Designing a minibinder against the copper chaperone PCu(A)C

The chemical problem at this site was to cover two unlike surfaces with one small protein: strands rich in methionine and alanine, and loops that mix proline with polar and charged groups. The target was the copper chaperone PCu(A)C from Gammaproteobacteria, possibly a single domain of it, and the binder had 64 residues in three helices. Nothing was measured experimentally; all structures and binding effects were computational predictions.

Target sequence: MKNTQPLLMILFTWFLSCQVSAADLNVENAWVRSAPPNAPALAAFMTLQNTSNNDLKLLSADVKGYAQVELHRTIAADGMMKMVKQNFIPIPAKTELQLKPGSWHIMLIQPQKVPAVAESVSLKLSFDNGTQLDVIAVVKSGKMQHKGNMKHAHDQ

Starting binder sequence: MTFRELVFQYALAYKEYEPDMDIGRVVEKAMRRVAEIFGIDLSEDEAEELFEEVLEELREKLAA

Modelled complex:
């Protein structure tokens, strides 16, 4: 009597790899607050989206036509709001971070020419995973986008 | 660059653009604009201290 047992299952072990790619890091709604023609510094704002499984850091921004570019966070310390220069901007895994007035921003120092409303500023963002993103920020008027947090009560 | 440094630099820029404007008004205008751009809320006490510091620094700069 001859019985051949069919080959049973082969345990296939796939290596689960965490992959980080440029598609997992996105920038949306980049803009620059308009400023007077001789302004000594400008602010850039945007939404940074990290859909990867890894924490990421924005390390720097390169912007042609500016003497310096700094990363900043606005914090409340000792009952005062302060702008504090940062070495990086953290974007945790599976989150987004808004760079907006009163929080995080990119400071553009000593523009060769202050751009007008509706003109654009080109930024090259560099991240700790080696990703670089080219971002176009549109210069917008000084008005805030969201209503409820606008300073509508202070006039002069 | 700090918030105070920005305000001072904006005040210098406004003073160059409008040389006849009262120096106190220049400083107040700079404070308001920088606070708007960067989303900084100041208490009355903070604003008063900042105004006095920036005004003094601007006077020293313009006297040189």
């Amino acid at each position: 009597m001859k019985n051949t047992q069919p080959l049973l299952m082969i345990l296939f072990t796939w290596f689960l790899s965490c992959q980080v790619s440029a598609a997992d890091l996105n920038v949306e709604n980049a803009w620059v607050r308009s400023a007077p023609p001789n302004a000594p510094a400008l602010a850039a704002f945007m939404t940074l989206q990290n859909t990867s499984n890894n924490d990421l850091k924005l390390l720097s921004a390169d912007v042609k036509g500016y003497a310096q570019v700094e990363l900043h966070r606005t914090i409340a310390a000792d009952g005062m709001m302060k702008m504090v220069k940062q070495n990086f901007i953290p974007i945790p895994a599976k989150t987004e971070l808004q760079l907006k007035p009163g929080s995080w921003h990119i400071m553009l120092i000593q523009p060769q020419k202050v751009p007008a409303v509706a003109e654009s500023v080109s930024l090259k963002l560099s991240f700790d995973n080696g990703t670089q993103l080219d971002v176009i920020a549109v210069v917008k008027s000084g008005k805030m986008q969201h209503k409820g947090n606008m300073k509508h009560a202070h006039d002069q | 660059m700090t918030f105070r440094e920005l305000v001072f630099q904006y005040a210098l820029a406004y003073k160059e653009y409008e040389p006849d404007m009262d120096i106190g008004r220049v400083v107040e205008k700079a404070m308001r604009r920088v606070a708007e751009i960067f989303g900084i809320d100041l208490s009355e006490d903070e604003a008063e201290e900042l105004f006095e510091e920036v005004l003094e620094e601007l006077r020293e700069k313009l006297a040189a």

Each design was made by swapping residues in the current lead, initially the starting binder, and was compared with that lead.

The first design was F38I/I40Y/E46F, and its predicted effect on binding was strongly unfavorable. Binder Phe38, on helix 2, had packed against target Ala43, Met83, His105 and Met107, with a backbone hydrogen bond to Gly102. Isoleucine kept only Met83. In the following binder loop, Tyr40 retained target Thr74 and Met81 but lost Met83, while Phe46 on helix 3 still lay against target Met80. Losing the aromatic ring at 38 was a plausible cause, though no swap was isolated.

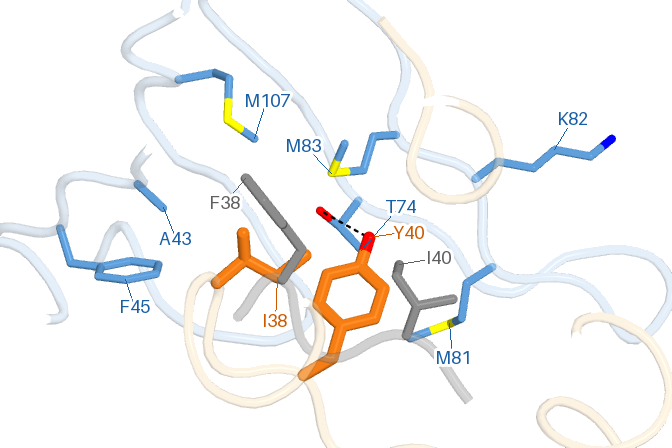
F38I and I40Y near target Ala43, Met81, Met83 and Met107, with old side chains gray, new ones orange and target residues blue. Throughout, dashed lines are the polar contacts of just the one model drawn; only those that persist from model to model count as bonds in the text.

Upon M1V/I37Y/F38E, the complex was predicted to form far less readily. Binder Met1 had touched target Glu70 and Ile109, and binder Ile37 had rested on target Arg33. The new design had no reliable placement, so its contacts could not be read. Putting a carboxylate into the largely nonpolar site of Phe38 may have been costly.

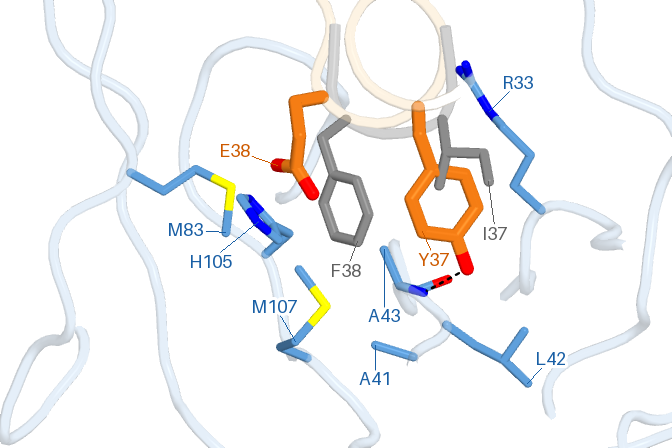
F38E and I37Y near target Arg33, Ala43, His105 and Met107.

E46D had essentially no effect on modelled binding, and the lead stayed. Binder Glu46 had packed on target Met80, which the shorter aspartate only grazed, suggesting that this packing was worth little.

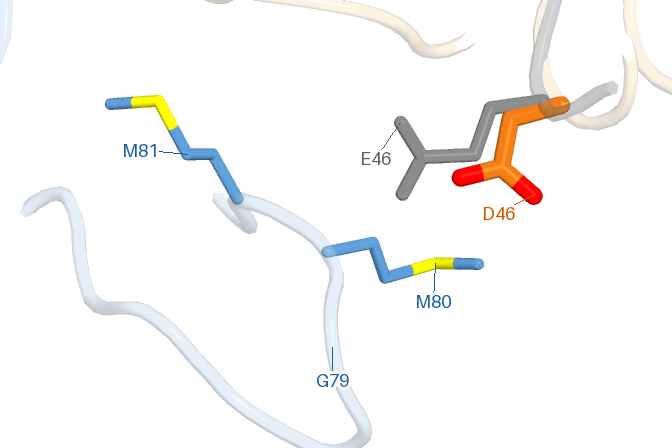
E46D beside target Gly79, Met80 and Met81.

In the calculations, I40E appeared to compromise binding. Binder Ile40 had covered target Thr74, Met81 and Met83. Glutamate touched Met81 and Lys82 instead, and the backbone bond from binder Phe38 to target Gly102 disappeared. A charged group probably suited this methionine surface poorly.

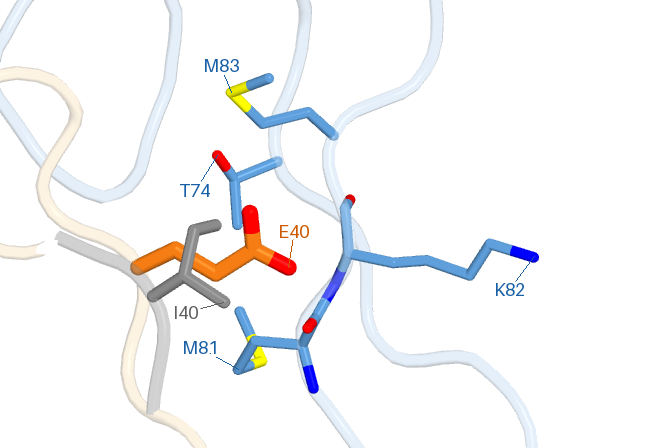
I40E among target Thr74, Met81, Lys82 and Met83.

Under E46Q, predicted binding was better, and this design became the current lead. The binder residue traded packing on target Met80 for a hydrogen bond to the backbone of target Gly79, and binder Arg33 gained a hydrogen bond to target Ser34. An amide can donate to a backbone carbonyl, as glutamate and aspartate normally cannot, which may explain the gain.

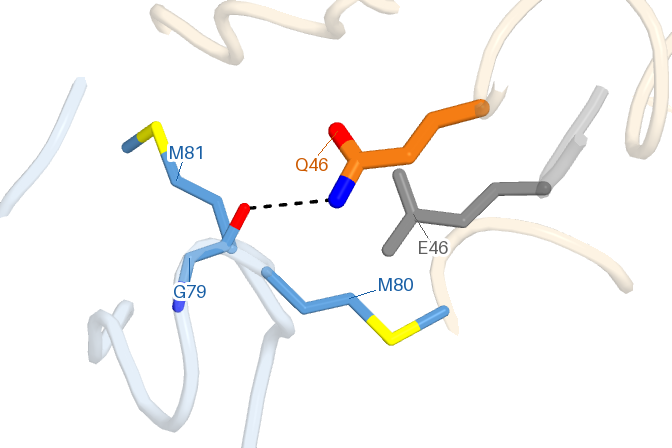
E46Q with target Gly79, Met80 and Met81.

For Y17A, the computed effect was unfavorable. Tyr17, on binder helix 1, had packed on target Pro37, whereas alanine made no lasting contact. The binder shifted, and its Arg33 lost the new bond to target Ser34. Aromatic rings stack well on proline, and this one probably helped to position the helix.

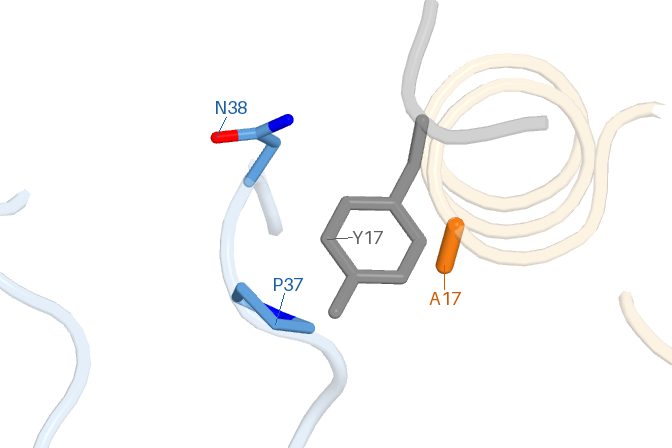
Y17A next to target Pro37 and Asn38.

Upon I37V, the modelled complex formed much less readily. Isoleucine and valine both packed on target Arg33, so the contacts did not explain why one methylene mattered so much in this lead.

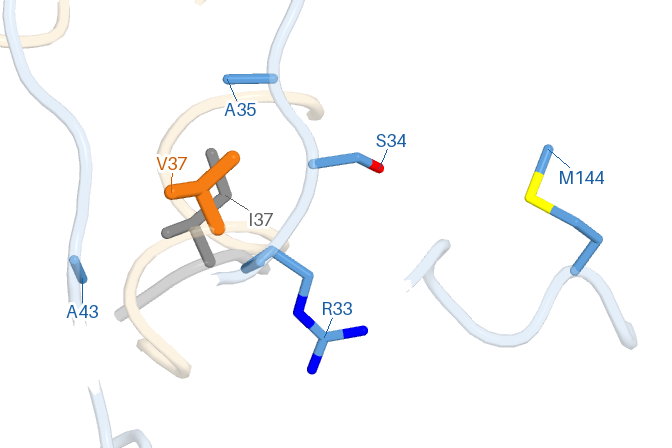
I37V near target Arg33, Ser34, Ala35 and Ala43.

F51Y left predicted binding about unchanged and was not kept. On binder helix 3, the ring moved from target His152 and His154 to Ala153. The target's polar tail seemed to accept either aromatic.

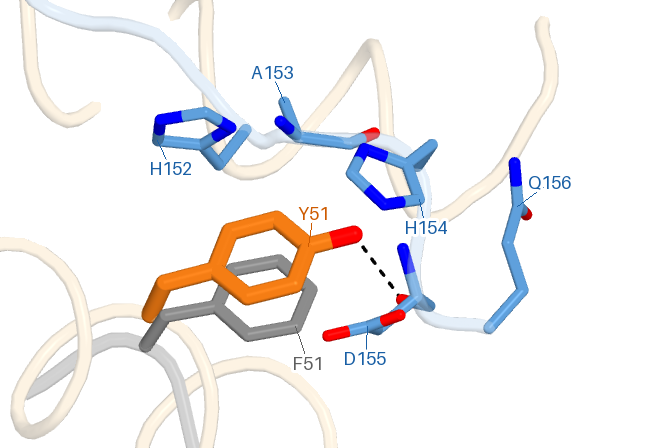
F51Y alongside target His152, Ala153 and His154.

According to the modelling, Q9H appeared to weaken binding. Glutamine and histidine at this helix 1 position both packed on target Pro40, leaving the loss without an evident structural cause.

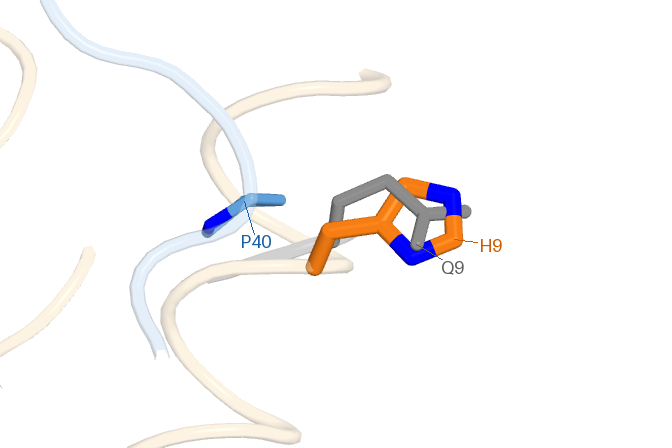
Q9H against target Pro40.

Under A13Y, computed binding was far worse. Binder Ala13 had sat against target Asn38 and hydrogen-bonded to it through its own backbone. Tyrosine packed on target Pro36 and Asn38 but lost that bond, and binder Arg33 lost its side-chain bond to target Ser34. The bulky ring probably prevented helix 1 from approaching the loop closely.

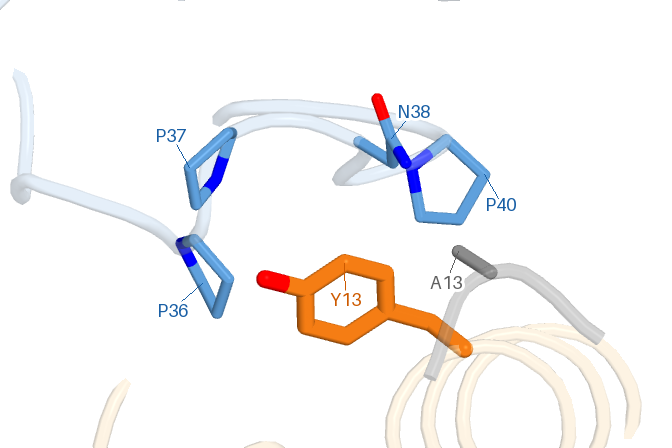
A13Y beside target Pro36, Pro37, Asn38 and Pro40.

For F3L/E36Y/I37V, the predicted effect was favorable, and all three swaps entered the current lead. On helix 2, binder Glu36 had formed a salt bridge with target Arg33 and packed on Met144. Tyrosine packed on target Arg33, Gly142 and Met144 and hydrogen-bonded to the Gly142 backbone. Binder Leu3 and Val37 made only glancing contacts. Binder Phe38 added target Ala41 and Leu42, while binder Arg33 exchanged its bonds to target Ser34 for packing on Pro36. Valine at 37, so costly alone, was evidently tolerated in this company.

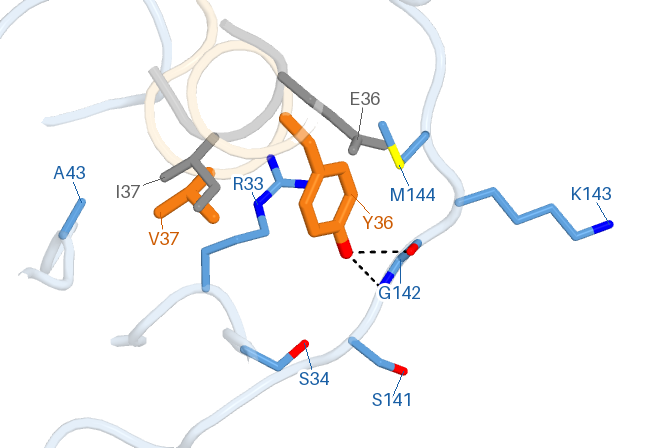
E36Y and I37V near target Arg33, Gly142 and Met144.

Upon the reversal Y36E, the complex was predicted to form less readily. Glutamate made only a backbone hydrogen bond to target Arg33, giving up the ring's packing and the bond to target Gly142. This isolated a contribution from binder Tyr36, probably because it could both lie along an arginine and donate a hydrogen bond.

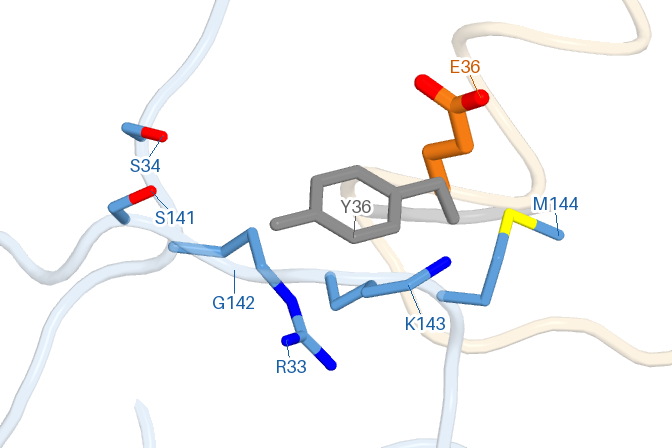
Y36E with target Arg33, Gly142 and Met144.

Y14F/R32S/E57R improved modelled binding and became the current lead. Binder Phe14 kept the tyrosine's packing on target Pro36 and added Asn38. Binder Ser32 gave up a faint contact with target Lys151, and position 57 had no persistent contact before or after. Better packing on the loop or removal of a positive charge near the lysine could have helped, but the swaps were not separated.

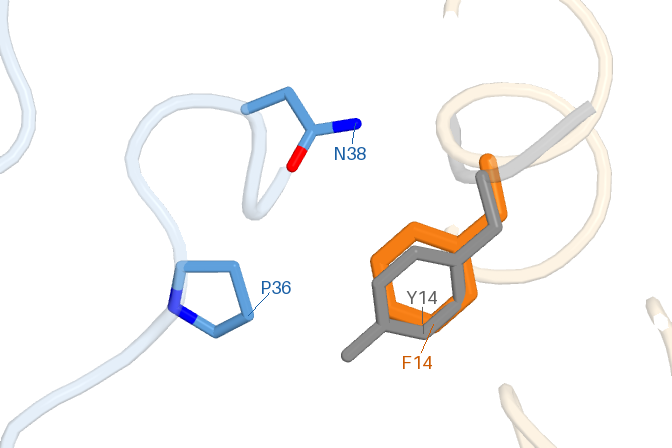
Y14F beside target Pro36 and Asn38.

In the calculations, E44R/F51Y/E52R appeared to be neutral, and the lead stood. Binder position 44 went from packing on target Ala153 to brushing Lys151, the ring at 51 stayed on target His152, and 52 remained off the interface. Binder Ile40 lost its packing on target Met81. This part of helix 3 seemed tolerant of charge reversal.

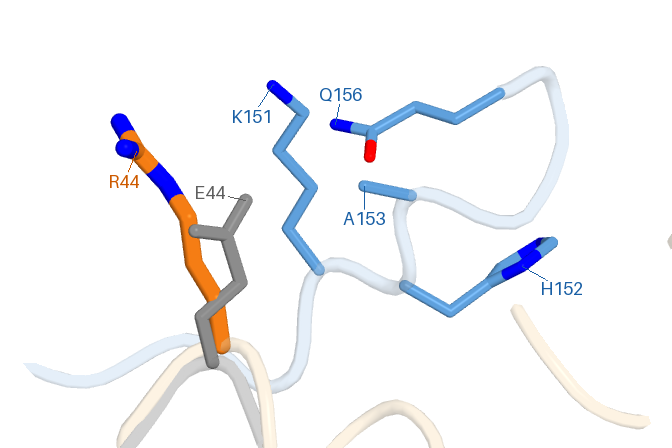
E44R near target Lys151, His152 and Ala153.

Under T2D/R33Y/Y36I, predicted binding was worse. In the current lead, binder Tyr36 packed on and hydrogen-bonded with target Arg33, Gly142 and Lys147. Isoleucine packed on target Gly142, Lys143 and Met144 without any of those bonds. Binder Tyr33 kept target Pro36 and added Met144, and position 2 still only skimmed target Met83. The result fitted a preference for tyrosine at 36, although the other swaps may have contributed.

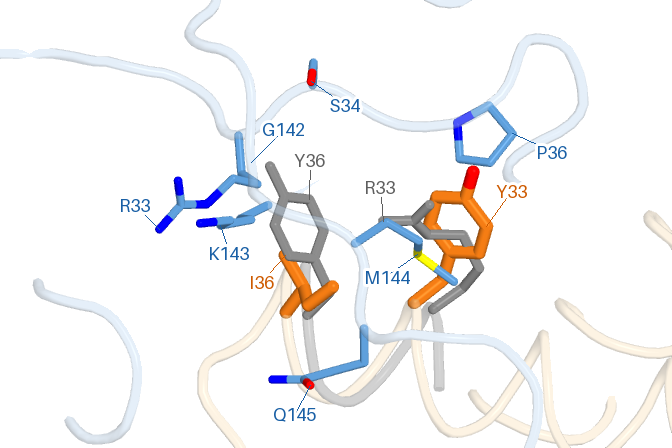
Y36I and R33Y near target Arg33, Pro36, Gly142 and Met144.

For L3F/Y36D/D41P, the computed effect was strongly unfavorable. Binder Asp36 replaced the tyrosine's network with a salt bridge to target Arg33. Binder Asp41 had hydrogen-bonded to target His146 and the Asn149 backbone, whereas proline, unable to donate and lacking a polar side chain, kept only packing on Met81. Binder Phe3 packed on target Met83, but the binder shifted, and its Leu6, Phe14 and Arg33 each lost a contact. The salt bridge apparently could not offset these losses.

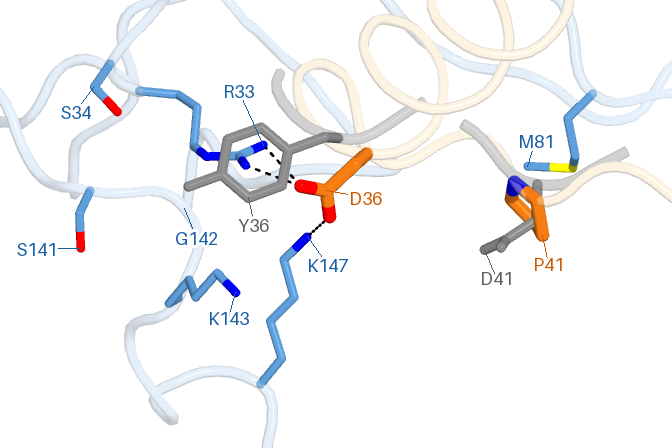
Y36D and D41P near target Arg33, Met81, Gly142 and Lys147.

Upon M1A/L3Y/V37A, the complex was predicted to form far less readily. Binder Met1 had packed on target Met107 and Ile109, binder Val37 on target Arg33 and Ala35, and binder Leu3 had lightly touched three target methionines. The modelling found no dependable arrangement, so lost hydrophobic bulk at 1 and 37 was only a possible explanation.

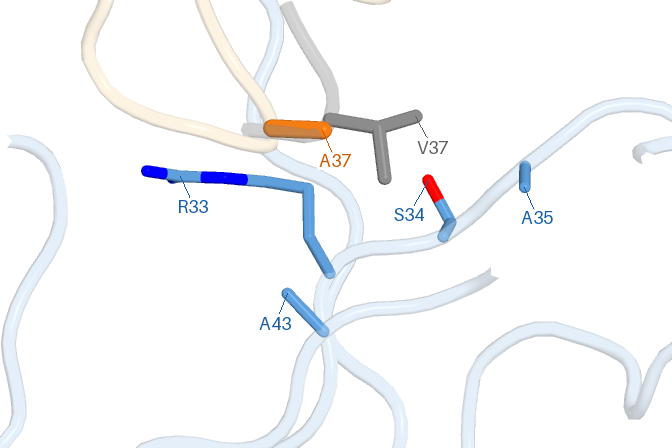
V37A near target Arg33, Ser34, Ala35 and Ala43.

The best design overall was the lead reached with Y14F/R32S/E57R, which also carried E46Q and F3L/E36Y/I37V. Its predicted binding was far better than that of the start, and its interface was modelled with confidence.

Final binder sequence: MTLRELVFQYALAFKEYEPDMDIGRVVEKAMSRVAYVFGIDLSEDQAEELFEEVLERLREKLAA

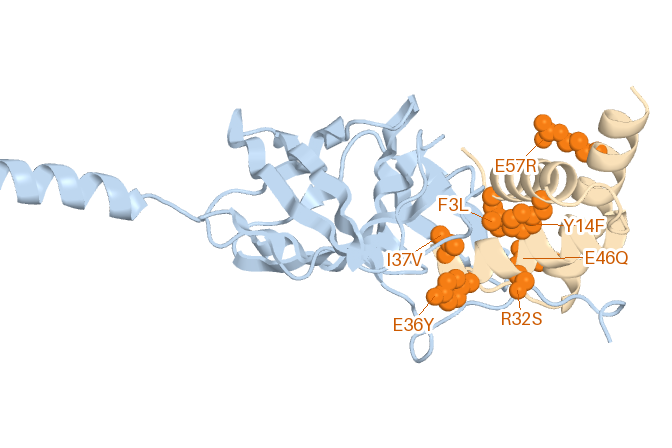
The final complex, with the target pale blue, the binder pale orange and side chains that differ from the start as orange spheres.

Taken together, the predictions favored a nonpolar center, with binder Phe38 against target Ala43, Met83, His105 and Met107, and binder Ile40 on the target's methionines. Around it, they favored tyrosine at binder position 36, spanning target Arg33 and Gly142, and glutamine at 46, within reach of the target backbone around Met80. Along the target's proline-rich loop, the preferred binder residues were glutamine at 9, a small alanine at 13 and aromatics at 14 and 17. Binder Met1, Tyr10 and Asp41 also carried contacts, although none was tested alone.

The predictions argued against bulk at 13, truncation at 17, and acidic residues at 36, 40 and probably 38. Position 37 was sensitive to its surroundings, with valine accepted only alongside other swaps, while 44, 51 and 52 appeared to leave the most freedom.